# A nanobody against an NrdH-like glutaredoxin

## The target surface

The surface covered by the nanobody was mostly helical. Along one stretch it ran from small and hydrophobic side chains to charged ones, and a tyrosine from a later helix lay alongside. It belonged to an NrdH-like glutaredoxin from an unclassified Caudoviricetes phage.

Target sequence: MGNTTLLSQPGCGSCVFVKRAFSEKNVPLEVVNIRVDAEAFGWMQERELKSTPVLIYEDGTFTQNTEEMYQYAEANKQ

Starting nanobody (VHH): QVQLQESGGGLVQAGGSLRLSCAASGYTGSFSMMGWYRQAPGKEREFVAAIDRGGRTEYADSVKGRFTISRDNAKNTVYLQMNSLKPEDTAVYYCAALDLSDGVNFYWGQGTQVTVSS

Residues are numbered sequentially along each chain, without an antibody numbering scheme. All structures and binding effects described here were predicted by computation, and none was measured.

At the start, the nanobody's framework residues Tyr37 and Phe47 met Ser14 and Gly13 of the target. CDR1 and CDR2 covered the target's Val16, Phe17, Arg20 and Glu24, while CDR3 stretched across Phe17 to Lys25 and Tyr70. Each round made one substitution in the nanobody and compared the result with the working design, meaning the best one so far.

## Around the target's Phe17, Arg20 and Glu24

Round 1 changed Gly54 to Asp in CDR2, and predicted affinity stayed about level. The glycine had made no consistent contact, and the aspartate only grazed the target's Arg20. Opposite charges can attract, but so marginal an encounter at an exposed edge probably offered little. The starting sequence remained the working design.

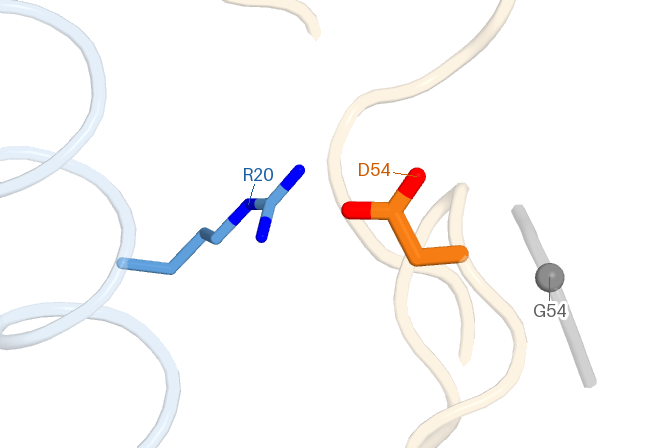
Gly54 to Asp near the target's Arg20, with the old side chain in gray, the new one in orange and target residues in blue. These views use one predicted model apiece and draw its polar contacts as dashes; the description keeps to bonds found in a majority of the models.

In round 2, Gly35 to Arg in CDR1 sent computed binding down sharply. The glycine had lain just within reach of the target's Phe17, and the variant could not be placed reliably on the target. A long, charged side chain probably found neither room nor a partner beside that aromatic ring. Gly35 was retained.

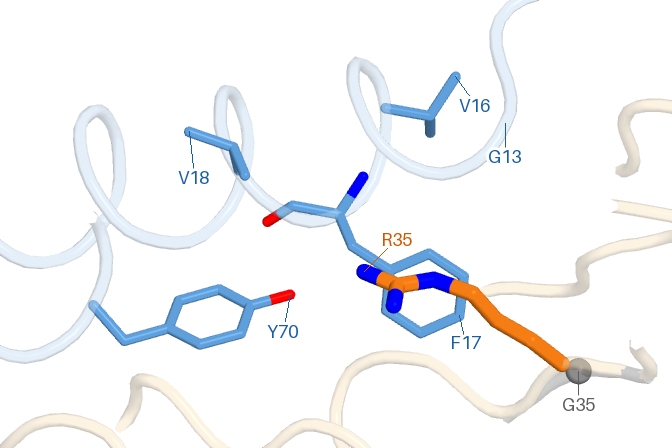
Gly35 to Arg laid onto the earlier design's pose, with target residues Gly13, Val16, Phe17, Val18 and Tyr70.

Leu100 to Phe, in CDR3, scored about even with the working design in round 3. Leucine had rested against the target's Arg20, Ala21 and Glu24, with a backbone hydrogen bond to Lys25. Phenylalanine touched all of these, but that bond disappeared, as did those from the nanobody's Ser32 to Glu24 and Gly103 to Lys25. The ring's packing may have offset the lost bonds, and it was not adopted.

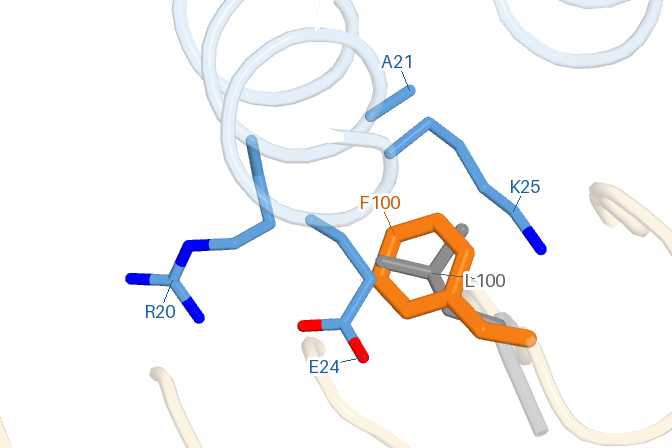
Leu100 to Phe beside the target's Arg20, Ala21, Glu24 and Lys25.

Round 4 tried Ser32 to Asn in CDR1, with no appreciable change in predicted affinity. Serine had formed a hydrogen bond to the target's Glu24, whereas asparagine merely brushed Arg20 and Glu24. The bond apparently contributed little in this design, as is common where water competes for both partners. Serine stayed.

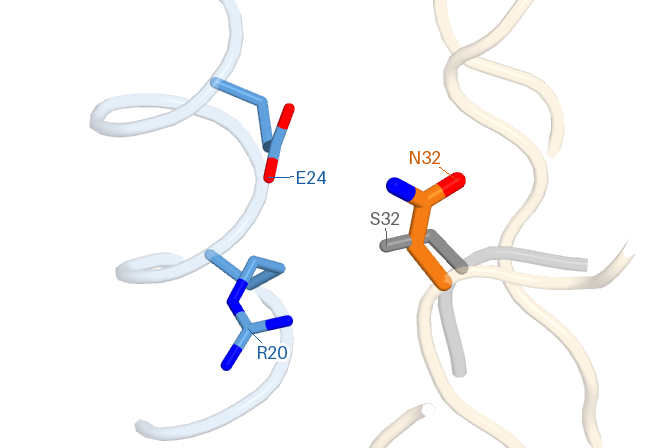
Ser32 to Asn near the target's Arg20 and Glu24.

## CDR3 against the helices

In round 5, Leu100 to Ala raised predicted affinity. Alanine gave up leucine's contacts with the target's Arg20 and Ala21, but still touched Glu24 and kept the backbone hydrogen bond to Lys25. Elsewhere in the nanobody, Ser32 now lay against Glu24 and Leu98 reached Ala21. Since phenylalanine had brought no gain, bulk seemed unnecessary here, and a small side chain may have let its neighbours settle closer. The Ala100 variant became the working design.

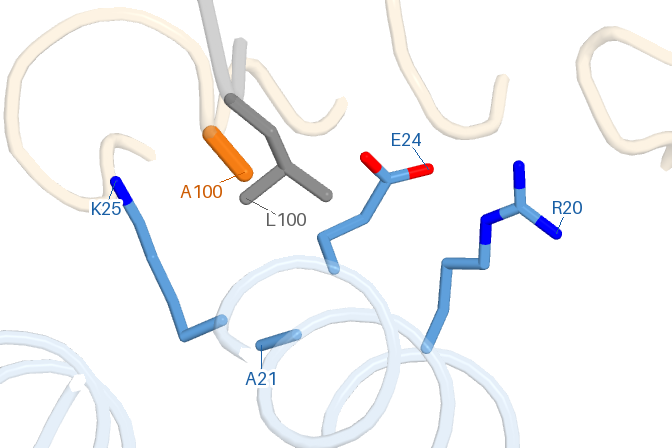
Leu100 to Ala beside the target's Arg20, Ala21, Glu24 and Lys25.

Round 6 changed Gly103 to Phe, and the variant scored far below the working design. Glycine had bonded to the target's Lys25 through its backbone; with phenylalanine, no dependable model of the complex emerged. Glycine permits backbone angles that other residues resist, so the ring may have distorted the loop or crowded the helix carrying the target's Tyr70. The substitution was discarded.

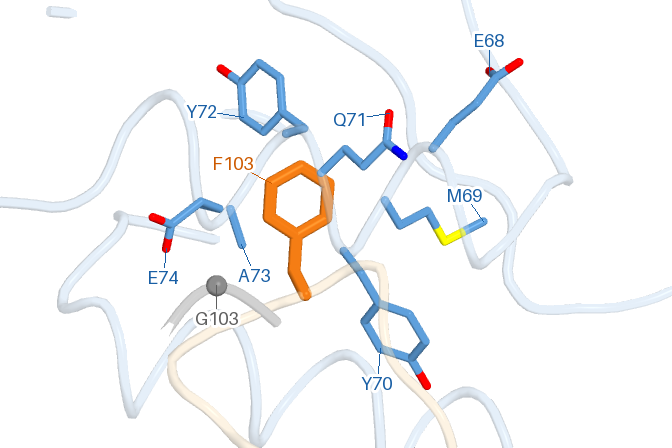
Gly103 to Phe laid onto the earlier design's pose, with target residues Glu68 through Glu74.

With Phe106 to His in round 7, computed binding fell steeply. The phenylalanine had nestled against the target's Phe17 and Tyr70, while the histidine variant had no trustworthy bound position. Histidine is also aromatic, but it is smaller and more polar, and probably made a poor partner for these hydrophobic rings. Phe106 was kept.

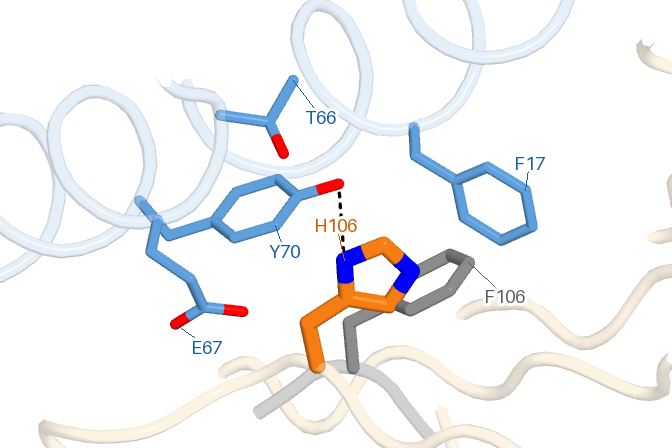
Phe106 to His with the target's Phe17, Thr66, Glu67 and Tyr70.

Round 8 tested Gly103 to Tyr, and predicted affinity was much lower. The tyrosine lay against the target's Glu74, but the backbone hydrogen bond to Lys25 was gone. Together with round 6, this suggested that the turn needed glycine's compactness or flexibility more than an added aromatic contact. Glycine remained.

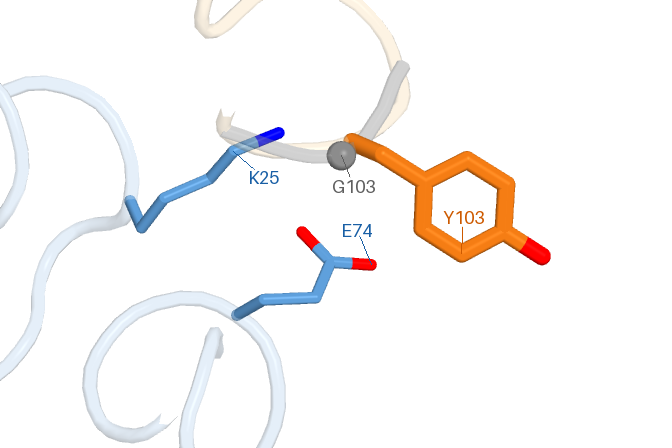
Gly103 to Tyr near the target's Lys25 and Glu74.

## The patch at the target's Val16 and Phe17

Met33 to Lys, in CDR1, scored far below the working design in round 9. Methionine had spread across the target's Val16, Phe17 and Arg20, and with lysine the complex could not be modelled with confidence. Although similar in length, lysine would bring a positive charge onto a hydrophobic patch and close to an arginine, both likely penalties. It was dropped.

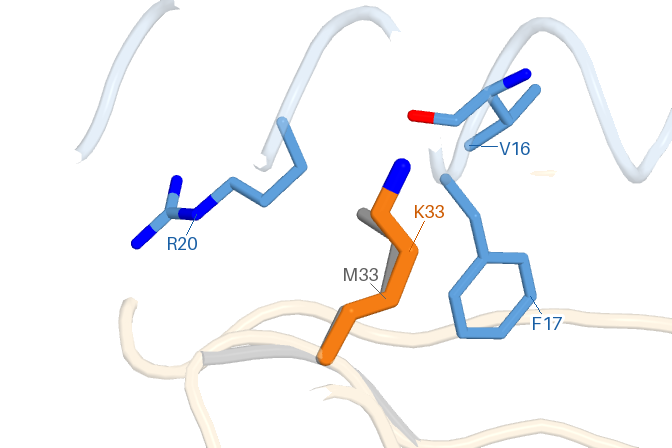
Met33 to Lys laid onto the earlier design's pose, with the target's Val16, Phe17 and Arg20.

In round 10, Met33 to Val lowered computed binding. Valine touched the same target residues as methionine, but the surrounding contacts shifted. The nanobody's Phe47 gained a contact with the target's Gly11, and Glu58 bonded to that glycine's backbone, while Ala50 lost Phe17 and Leu98 lost Arg20. Valine supplied the hydrophobicity that lysine lacked, yet its short, branched shape probably filled the space less well. Met33 stayed.

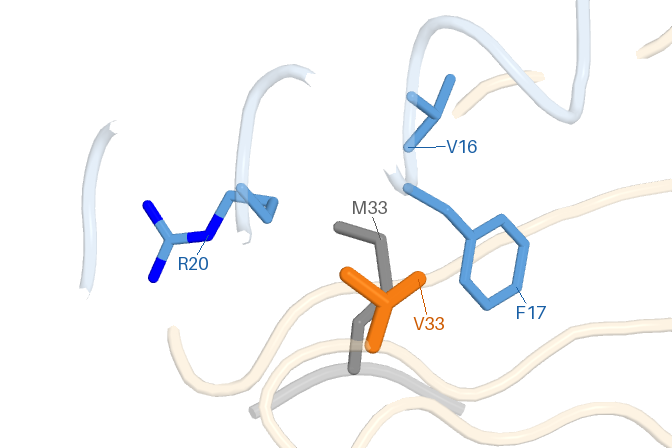
Met33 to Val against the target's Val16, Phe17 and Arg20.

Predicted affinity was also lower after round 11, which changed Ala50 to Gly in CDR2. Alanine's methyl group had rested on the target's Phe17, and glycine made no lasting contact. Removing even this small group probably left a gap beside the ring, and may have loosened the strand as well. Ala50 was retained.

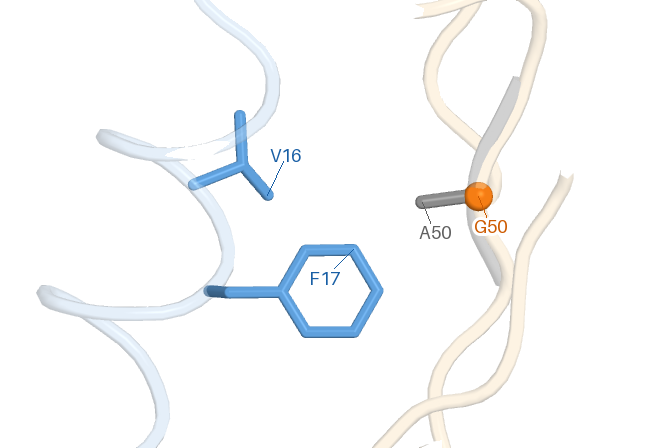
Ala50 to Gly beside the target's Val16 and Phe17.

## The flanks formed by CDR3 and CDR2

Round 12 changed Val104 to Tyr in CDR3, and computed binding went down a long way. Valine had fitted among the target's Lys25, Tyr70 and Glu74, whereas the tyrosine variant's placement was too uncertain to interpret. The site was plausibly too tight for a large ring. The working design kept its valine.

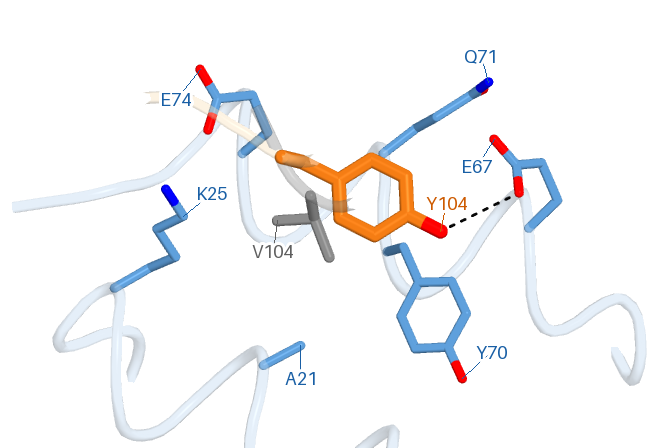
Val104 to Tyr with the target's Ala21, Lys25, Glu67, Tyr70, Gln71 and Glu74.

Arg53 to Tyr, in CDR2, scored below the working design in round 13. In that design the arginine formed a salt bridge with the target's Glu24, although it also stood near the like-charged Arg20. Tyrosine held no regular contact, and the nanobody's Ser32 gained one with Arg20. The salt bridge seemed to be worth more than the repulsion cost, and Arg53 stayed.

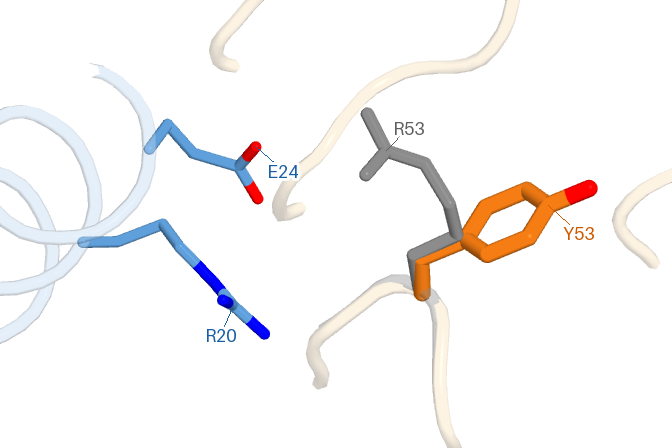
Arg53 to Tyr near the target's Arg20 and Glu24.

In round 14, Glu58 to Val in CDR2 left predicted affinity essentially unchanged. Glutamate had leaned on the target's Val16, and the shorter valine only just reached it. A more hydrophobic side chain probably gained little because it buried so little surface. The substitution was not carried forward.

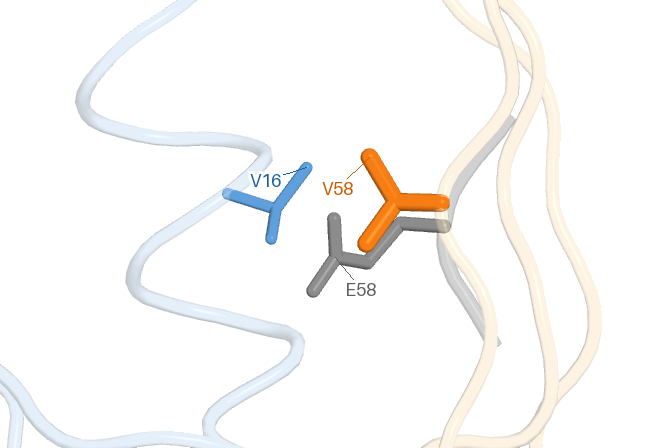
Glu58 to Val beside the target's Val16.

Round 15 changed Asp52 to Pro in CDR2, and computed binding went up. Aspartate had formed a salt bridge with the target's Arg20, which proline only skimmed. However, Arg20 now made hydrogen bonds with the nanobody's Ser32 and the backbone of Gly54, and Tyr37 gained one to the backbone of the target's Gly13. Proline restricts the backbone and may have held CDR2 in a shape that suited these bonds. The working design now carried both Pro52 and Ala100.

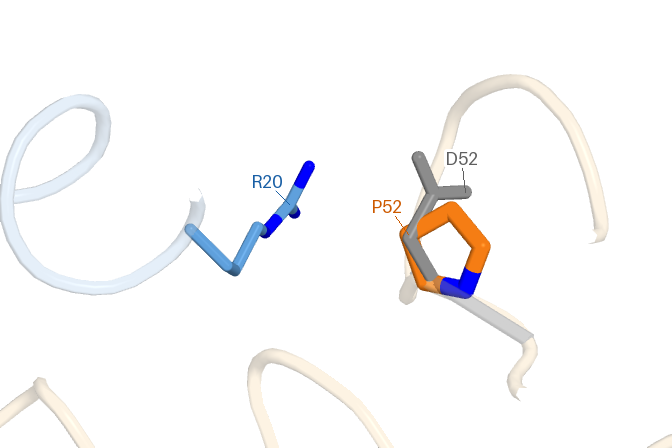
Asp52 to Pro beside the target's Arg20.

Phe106 to Leu, in CDR3, gave a lower predicted affinity in round 16. Leucine preserved the contacts with the target's Phe17 and Tyr70, and the nanobody's Ala96 also came to touch Phe17, so the contacts alone did not explain the decline. Taken with the histidine result, it suggested a preference for a side chain that was both hydrophobic and broadly flat. Phenylalanine remained.

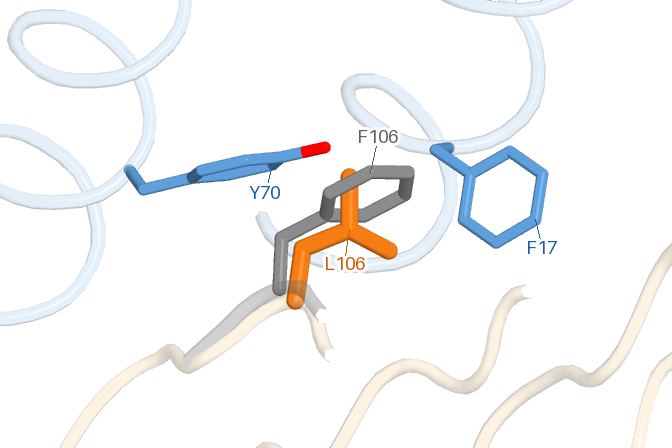
Phe106 to Leu against the target's Phe17 and Tyr70.

In round 17, Glu58 to Arg scored far below the working design. By then the glutamate made only glancing contact with the target's Val16, yet the arginine variant yielded no reliable complex. Valine had been tolerated earlier, so losing the negative charge seemed an unlikely cause. Arginine's length or positive charge may have been responsible, perhaps through the target's Arg20 further along the helix. Glu58 was kept.

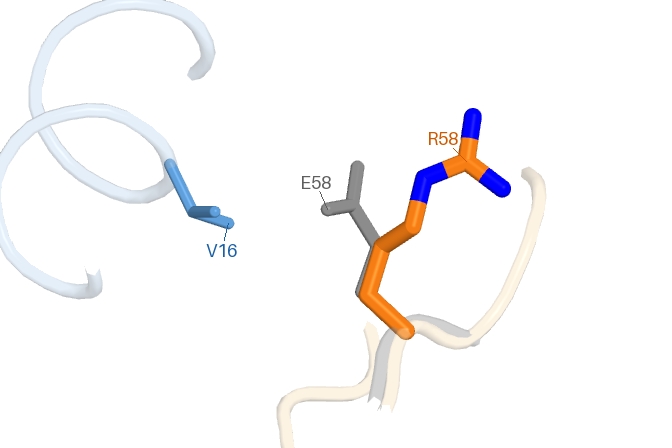
Glu58 to Arg laid onto the earlier design's pose, with the target's Val16.

## What the target favors

The best design overall was the one from round 15, combining Leu100 to Ala with Asp52 to Pro. Its predicted affinity was much higher than that of the starting nanobody, and its interface was modelled with confidence.

Final nanobody: QVQLQESGGGLVQAGGSLRLSCAASGYTGSFSMMGWYRQAPGKEREFVAAIPRGGRTEYADSVKGRFTISRDNAKNTVYLQMNSLKPEDTAVYYCAALDASDGVNFYWGQGTQVTVSS

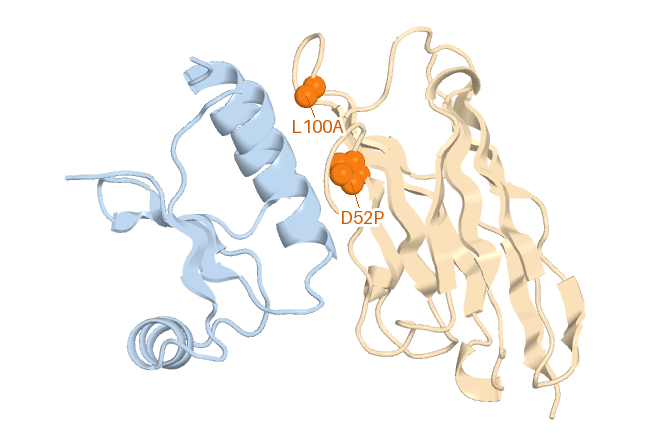
The whole final complex, with the target in pale blue, the nanobody in pale orange and the side chains that differ from the start as orange spheres.

The predictions favored a close hydrophobic fit around the target's Val16, Phe17 and Tyr70. The nanobody supplied it through a long, flexible methionine at 33, an alanine at 50, a compact valine at 104 and a phenylalanine at 106. Leu98 shared this core, and Tyr37 and Phe47 covered the region around the target's Gly13, although these positions were never varied.

Along the target's charged stretch, the models favored well-placed polar groups over bulk. Small residues at nanobody positions 100 and 103 presented their backbones to Lys25, and Arg53 paired with Glu24. With proline at 52, hydrogen bonds from Ser32 and the Gly54 backbone engaged Arg20 without a salt bridge.

The predictions argued against large side chains at nanobody positions 35, 103 and 104, and against positive charge at 33, 35 and 58. They also disfavored trimming the hydrophobic side chains at 33, 50 and 106, or putting a polar ring against the target's Phe17 and Tyr70.